Side-chain substitutions in a minibinder directed at DNA polymerase III subunit chi

The starting design was a helical minibinder of 63 residues that could not be placed reliably on its target, the chi subunit of DNA polymerase III from Burkholderiales. All structures and binding effects described here were computed, and none has been checked by experiment.

Target sequence: MGKVEFHHGVGDKLSYACRLLRKAYKAGAKVVVTGDAATLRTLDKQLWVFDDQEFLPHVMAQPGQTVPPRQHDTPIWLSVDPDTAPGERGILINLGQEMPPGMARFERLFDIVSSAPDDRQLGRQRWKAYAAMGWQVQPHEVKE

Starting design: QRRDLSKLQKIVKRKIRKILEYFKKGGYSFGEFTLKDFLEQLFRAYFDQFDDPEELEEILKEF

Structure prediction before any mutation:
Amino acid sequence: MGKVEFHHGVGDKLSYACRLLRKAYKAGAKVVVTGDAATLRTLDKQLWVFDDQEFLPHVMAQPGQTVPPRQHDTPIWLSVDPDTAPGERGILINLGQEMPPGMARFERLFDIVSSAPDDRQLGRQRWKAYAAMGWQVQPHEVKE
Amino acid sequence: QRRDLSKLQKIVKRKIRKILEYFKKGGYSFGEFTLKDFLEQLFRAYFDQFDDPEELEEILKEF
């Protein structure tokens, strides 16, 4: 039912994610980013500094953390558990190697795959799984 | 490019003021970091050339 934007051939996932998130932010989109905790901690820091002039407002929600309600409208939400993200958010970005949890809540999924051989193999497995679930998979080759 | 450092410092200081204003409006916290720790992390991300703690402390006094 949903659509997967499958971005492959990426050199640096975090740099790519920052640029993708900047585009989504400027378009007014509300986004959840998921992956392993270490990747999200690094992305959290990079979103404050990667652009010389601007920053991307975001929240990193820790498991079990109660985030204050005034932060619930934050456009970029980093979480290992996307189901806990508040409000209606249309886009999920998967930076992890596993099938992203909670993907059924989202209309569009961005799946980011680096050029590393192991990551490519796991990405191909996710592609097959998305297709088997009935999601429309749109490939985007990013030669980095 | 040490000669471009003062221009970069101005850009980063302006950006940090915007971030701090955003935090004040939204009531955000830095988690387990103090404001000083957060600012040091941001400055070091831009200025990996800071070797002198006194120079860094002088810059941080502005915030």

Each round altered the incumbent, the best design up to that point, and was judged against it.

Round 1. I19M in helix 1 and Y46P in helix 2 together lowered predicted affinity. Neither version had a dependable binding mode, so contacts offered no explanation. Methionine preserved hydrophobic character, whereas proline lacks a backbone amide hydrogen and may have disturbed helix 2.

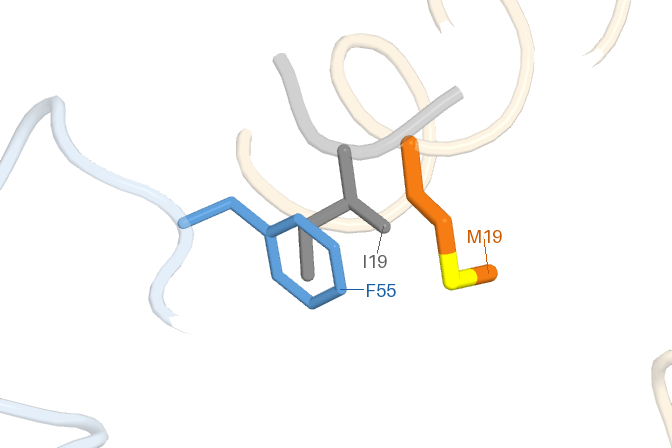
I19M near target F55, with the old binder superposed on the new pose; in close-ups, old side chains are gray, new ones orange and target residues blue. Dashes in these pictures mark polar contacts in a single prediction; the discussion ignores those that don't recur across predictions.

Round 2. With A45F in helix 2, computed binding went down. A large aromatic ring replaced a helix-favoring methyl group, but the binder's placement stayed uncertain and no particular clash could be blamed.

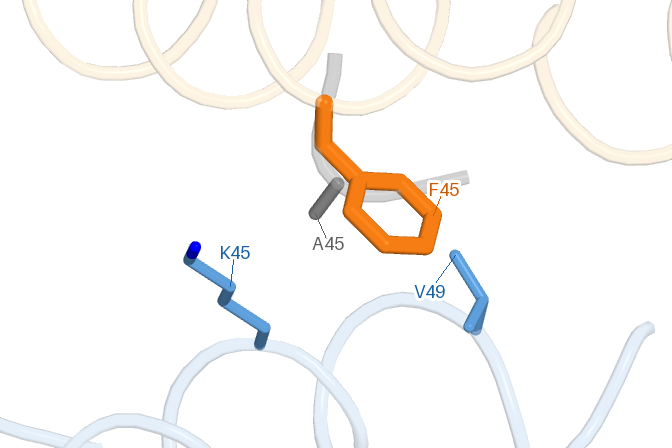
A45F with target K45 and V49, the old binder overlaid on the new pose.

Round 3. I19L and A45L made the design less likely to bind, by the model. Leucine rearranged the branching at position 19 and added bulk at 45, still without yielding a defined interface. The starting design remained the incumbent.

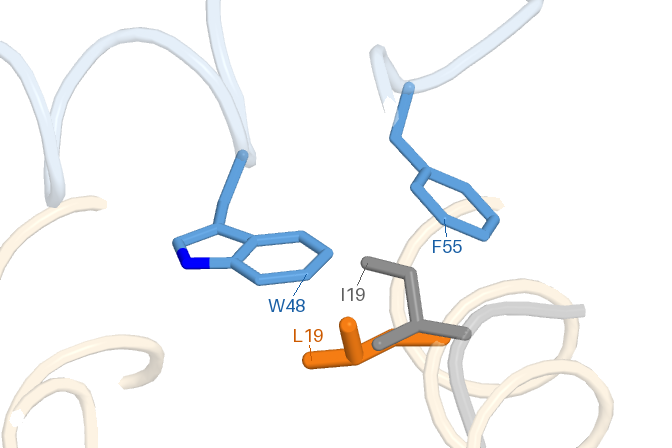
I19L beside target W48 and F55.

Round 4. G26L, in helix 1, was paired with Y46S, and predicted affinity stayed about level. One site gained a hydrophobic side chain while the other lost an aromatic ring. The binding mode remained unresolved, and the pair was not kept.

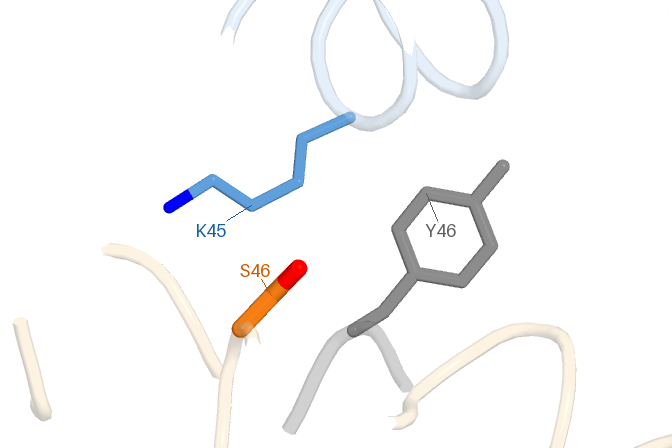
Y46S near target K45, with the old binder superposed on the new pose.

Round 5. G26L alone raised predicted affinity sharply and became the incumbent. The binder now docked confidently, although L26 itself made no consistent contact with the target. Replacing flexible glycine with helix-favoring leucine may have steadied the end of helix 1 and the adjoining loop. Comparison with round 4 showed that Y46S had erased this gain, suggesting that the tyrosine was needed.

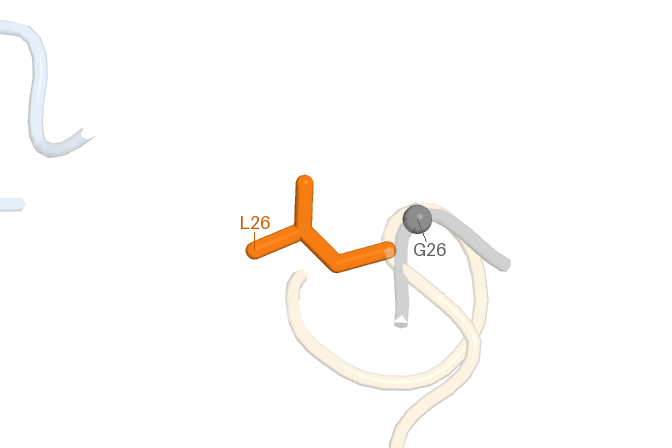
G26L, with the old binder overlaid on the new pose and no target residue near enough to draw.

Round 6. K15R in helix 1 and E32S in the loop sent computed binding steeply down. K15 had hydrogen-bonded to the backbone of target W48 and D51 and rested against target D52, while E32 had formed a salt bridge with target R70. The variant no longer docked reliably. Arginine's broad tip may have fitted the lysine site poorly, and serine removed the charge pairing, but their effects could not be separated.

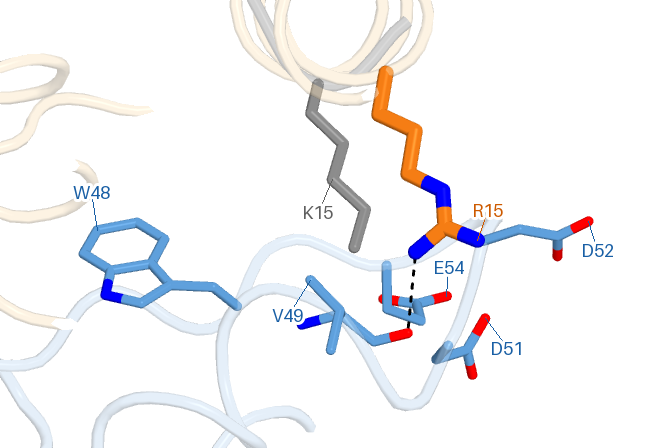
K15R among target W48, V49, D51, D52 and E54.

Round 7. Predicted affinity fell markedly with I11R in helix 1. I11 had lain against target D52; arginine kept that contact, added a salt bridge to it and reached target Q53. Binder K15 and Y28 also gained hydrogen bonds, to the target's E54 backbone and Q71 respectively. However, binder R14, K18 and T34 lost their packing against target Q53, F55 and Q71, in that order. The new charge pair may have come at the expense of the wider fit.

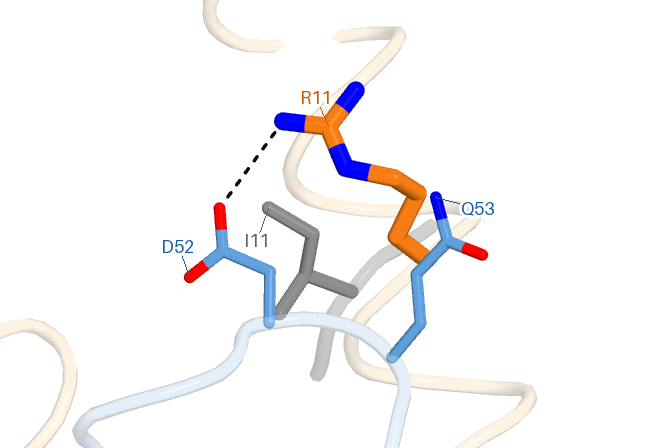
I11R with target D52 and Q53, the old binder superposed on the new pose.

Round 8. E32D in the loop and F38M in helix 2 left computed binding essentially unchanged. The shorter aspartate retained the salt bridge to target R70 and also packed against it. F38 had touched target W48 and V59, whereas methionine touched W48 and F55; binder K15 gained a hydrogen bond to the target's E54 backbone. Preserving charge at one site and hydrophobicity at the other apparently sufficed, but the incumbent stayed.

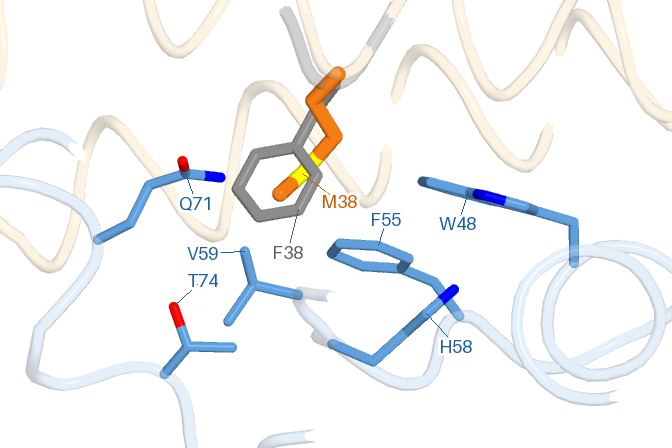
F38M amid target W48, F55, H58, V59, Q71 and T74.

Round 9. Y22A in helix 1 and A45Y in helix 2 made binding far less likely, by the model. Y22 had covered target F55 and P57, and A45 had sat against target W48. The defined binding mode disappeared. Stripping a ring from one hydrophobic contact, crowding the other, or both could have been responsible.

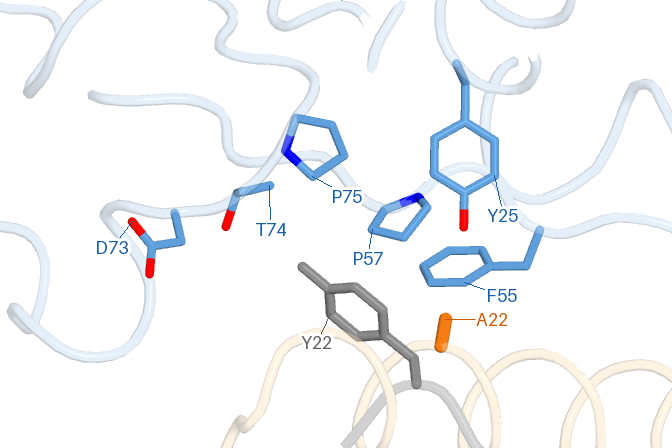
Y22A with target Y25, F55, P57, D73, T74 and P75.

Round 10. Combining I19W with the loop substitution Y28F caused a large drop in predicted affinity. I19 had nestled against target W48 and F55, while Y28 had lain along target R70 and hydrogen-bonded to its backbone. No reliable placement remained. Tryptophan may have been too large for its site, and phenylalanine lacked tyrosine's hydrogen-bonding hydroxyl.

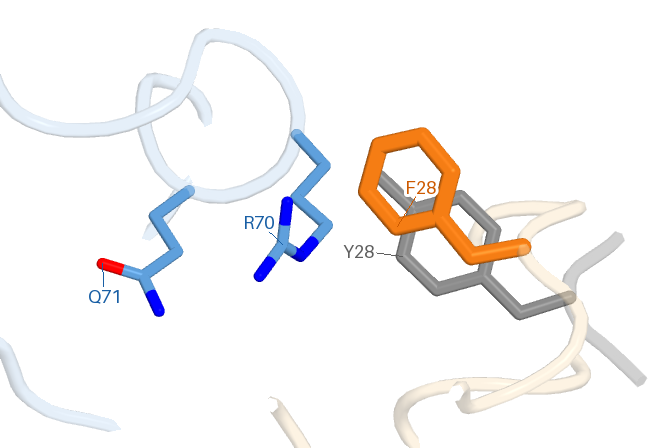
Y28F beside target R70 and Q71.

Round 11. K15R, this time with F38A, again drove computed binding far down. The binder's position became uncertain. Besides altering the lysine that bonded to the target backbone, the pair removed the ring that had met target W48 and V59. Unlike the methionine of round 8, alanine probably could not fill that space.

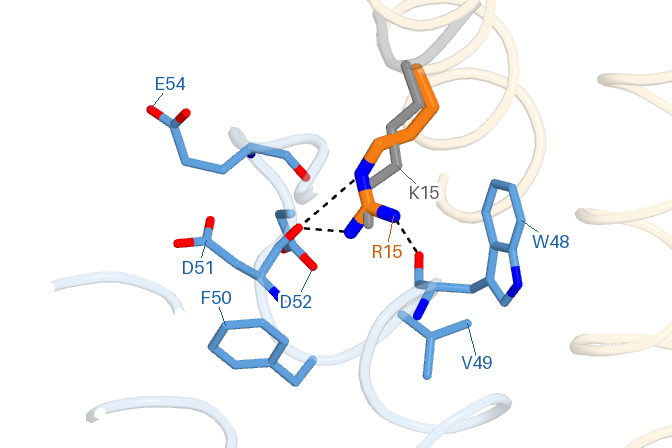
K15R surrounded by target W48, V49, F50, D51, D52 and E54.

Round 12. Under K15E and A45P, predicted affinity fell heavily. Confident docking was lost. Glutamate could not donate lysine's hydrogen bonds and brought negative charge toward target D51 and D52. Proline may also have distorted helix 2 where it met target W48.

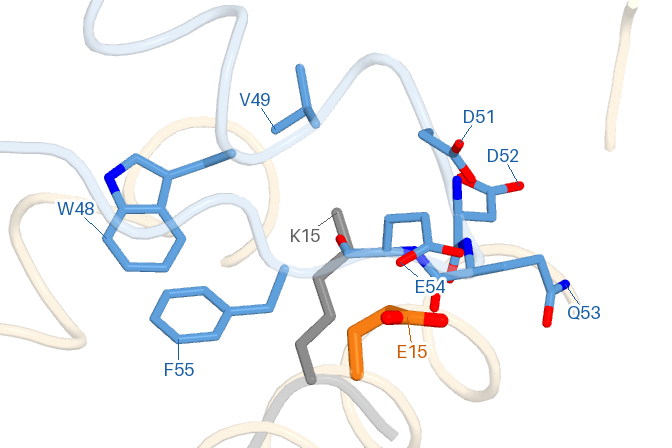
K15E, with the variant overlaid on the earlier design's pose, near target W48, V49, D51, D52, Q53, E54 and F55.

Round 13. The design carrying K15Y and, in helix 2, L42V was much less likely to bind, by the model. It had no settled binding mode. Tyrosine replaced a flexible cation with a neutral ring, while valine shortened a side chain that had leaned on target W48. Either could have loosened the interface.

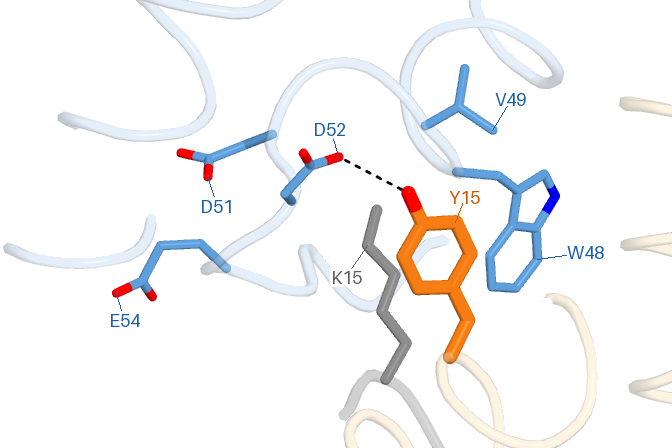
K15Y among target W48, V49, D51, D52 and E54.

Round 14. Y22E with Y28F lowered computed binding greatly. The model could no longer position the binder with confidence. Glutamate put a charge where a ring had covered nonpolar target F55 and P57, and Y28 again lost its hydroxyl near target R70. Neither substitution was tested alone.

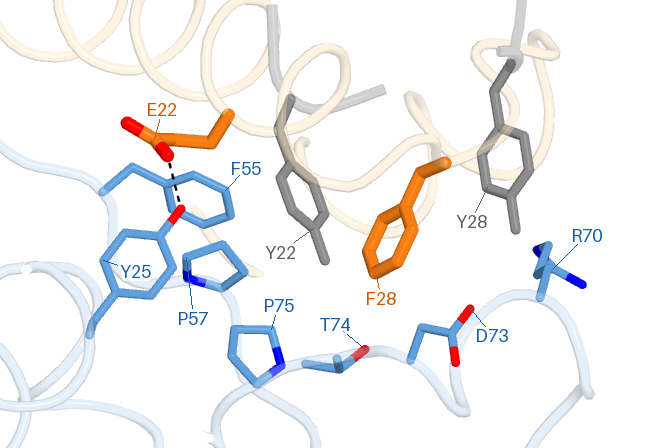
Y22E and Y28F with target Y25, F55, P57, R70, D73, T74 and P75.

Round 15. K15N by itself produced a steep fall in predicted affinity. Changing this lysine alone was enough to unsettle the docking. Asparagine can donate hydrogen bonds, but it is short and neutral, so the backbone site at target W48 and D51 probably required reach, positive charge or both. The arginine variants hinted that shape mattered too.

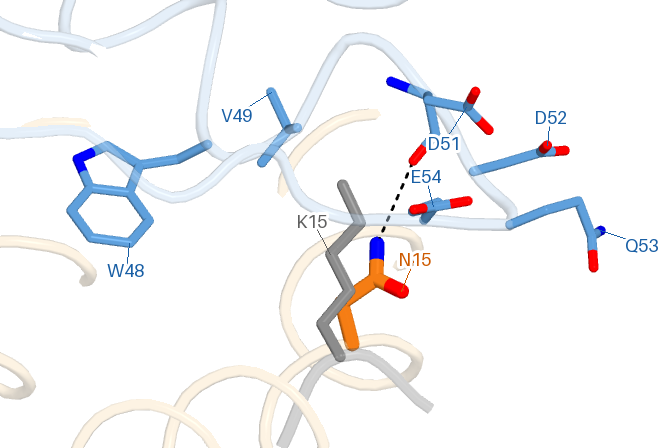
K15N near target W48, V49, D51, D52, Q53 and E54.

Round 16. I19V, together with T34E in helix 2, raised predicted affinity, and both were kept. The smaller valine still packed against target W48 and F55. T34 had touched target Q71; glutamate instead met target P68 and formed a salt bridge with R70. Binder F23 gained packing and Y28 a hydrogen bond at target Q71, and K15 bonded to the target's E54 backbone, while R14 lost a hydrogen bond to target Q53. The added charge pair was a plausible contributor, although neither substitution was isolated.

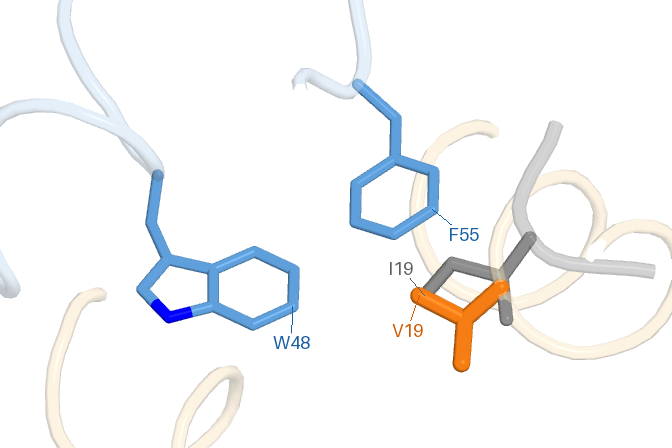
I19V against target W48 and F55.

The best design overall carried I19V, G26L and T34E. It had a confidently modeled interface and far higher predicted affinity than the start.

Final design: QRRDLSKLQKIVKRKIRKVLEYFKKLGYSFGEFELKDFLEQLFRAYFDQFDDPEELEEILKEF

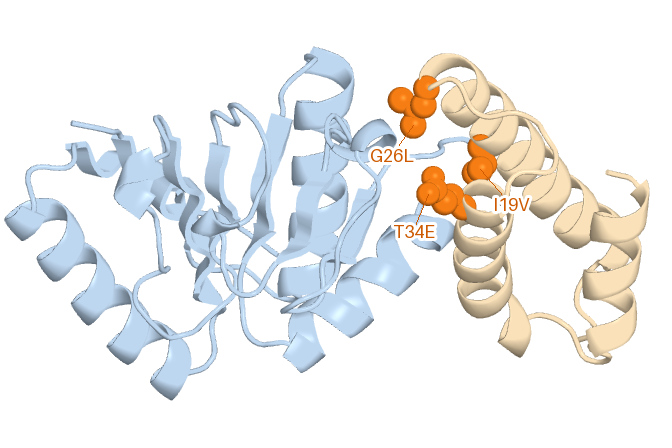
The final complex, with the target pale blue, the binder pale orange and side chains differing from the start as orange spheres.

The predictions favored hydrophobic cover for target W48 and F55: a compact aliphatic residue at binder position 19, an aromatic ring at 22, phenylalanine or methionine at 38, leucine at 42 and alanine at 45. Binder Y46, which packed against target W48 and V49 and hydrogen-bonded to the W48 backbone, was preferred over serine. The target's acidic loop, D51 to E54, favored lysine at binder position 15, supported by I11, R14 and K18. Target R70 and Q71 were best served by tyrosine at 28 and acidic residues at 32 and 34, while binder D48 paired with target K45. Outside the contact surface, the model strongly preferred leucine to glycine at 26.

The predictions argued against replacing K15 or putting arginine at 11, despite the salt bridge it made. On the weaker evidence of paired substitutions, they also disfavored proline in helix 2, large rings at 19 or 45, truncation at 22 or 38, a charge at 22, and loss of the Y28 hydroxyl.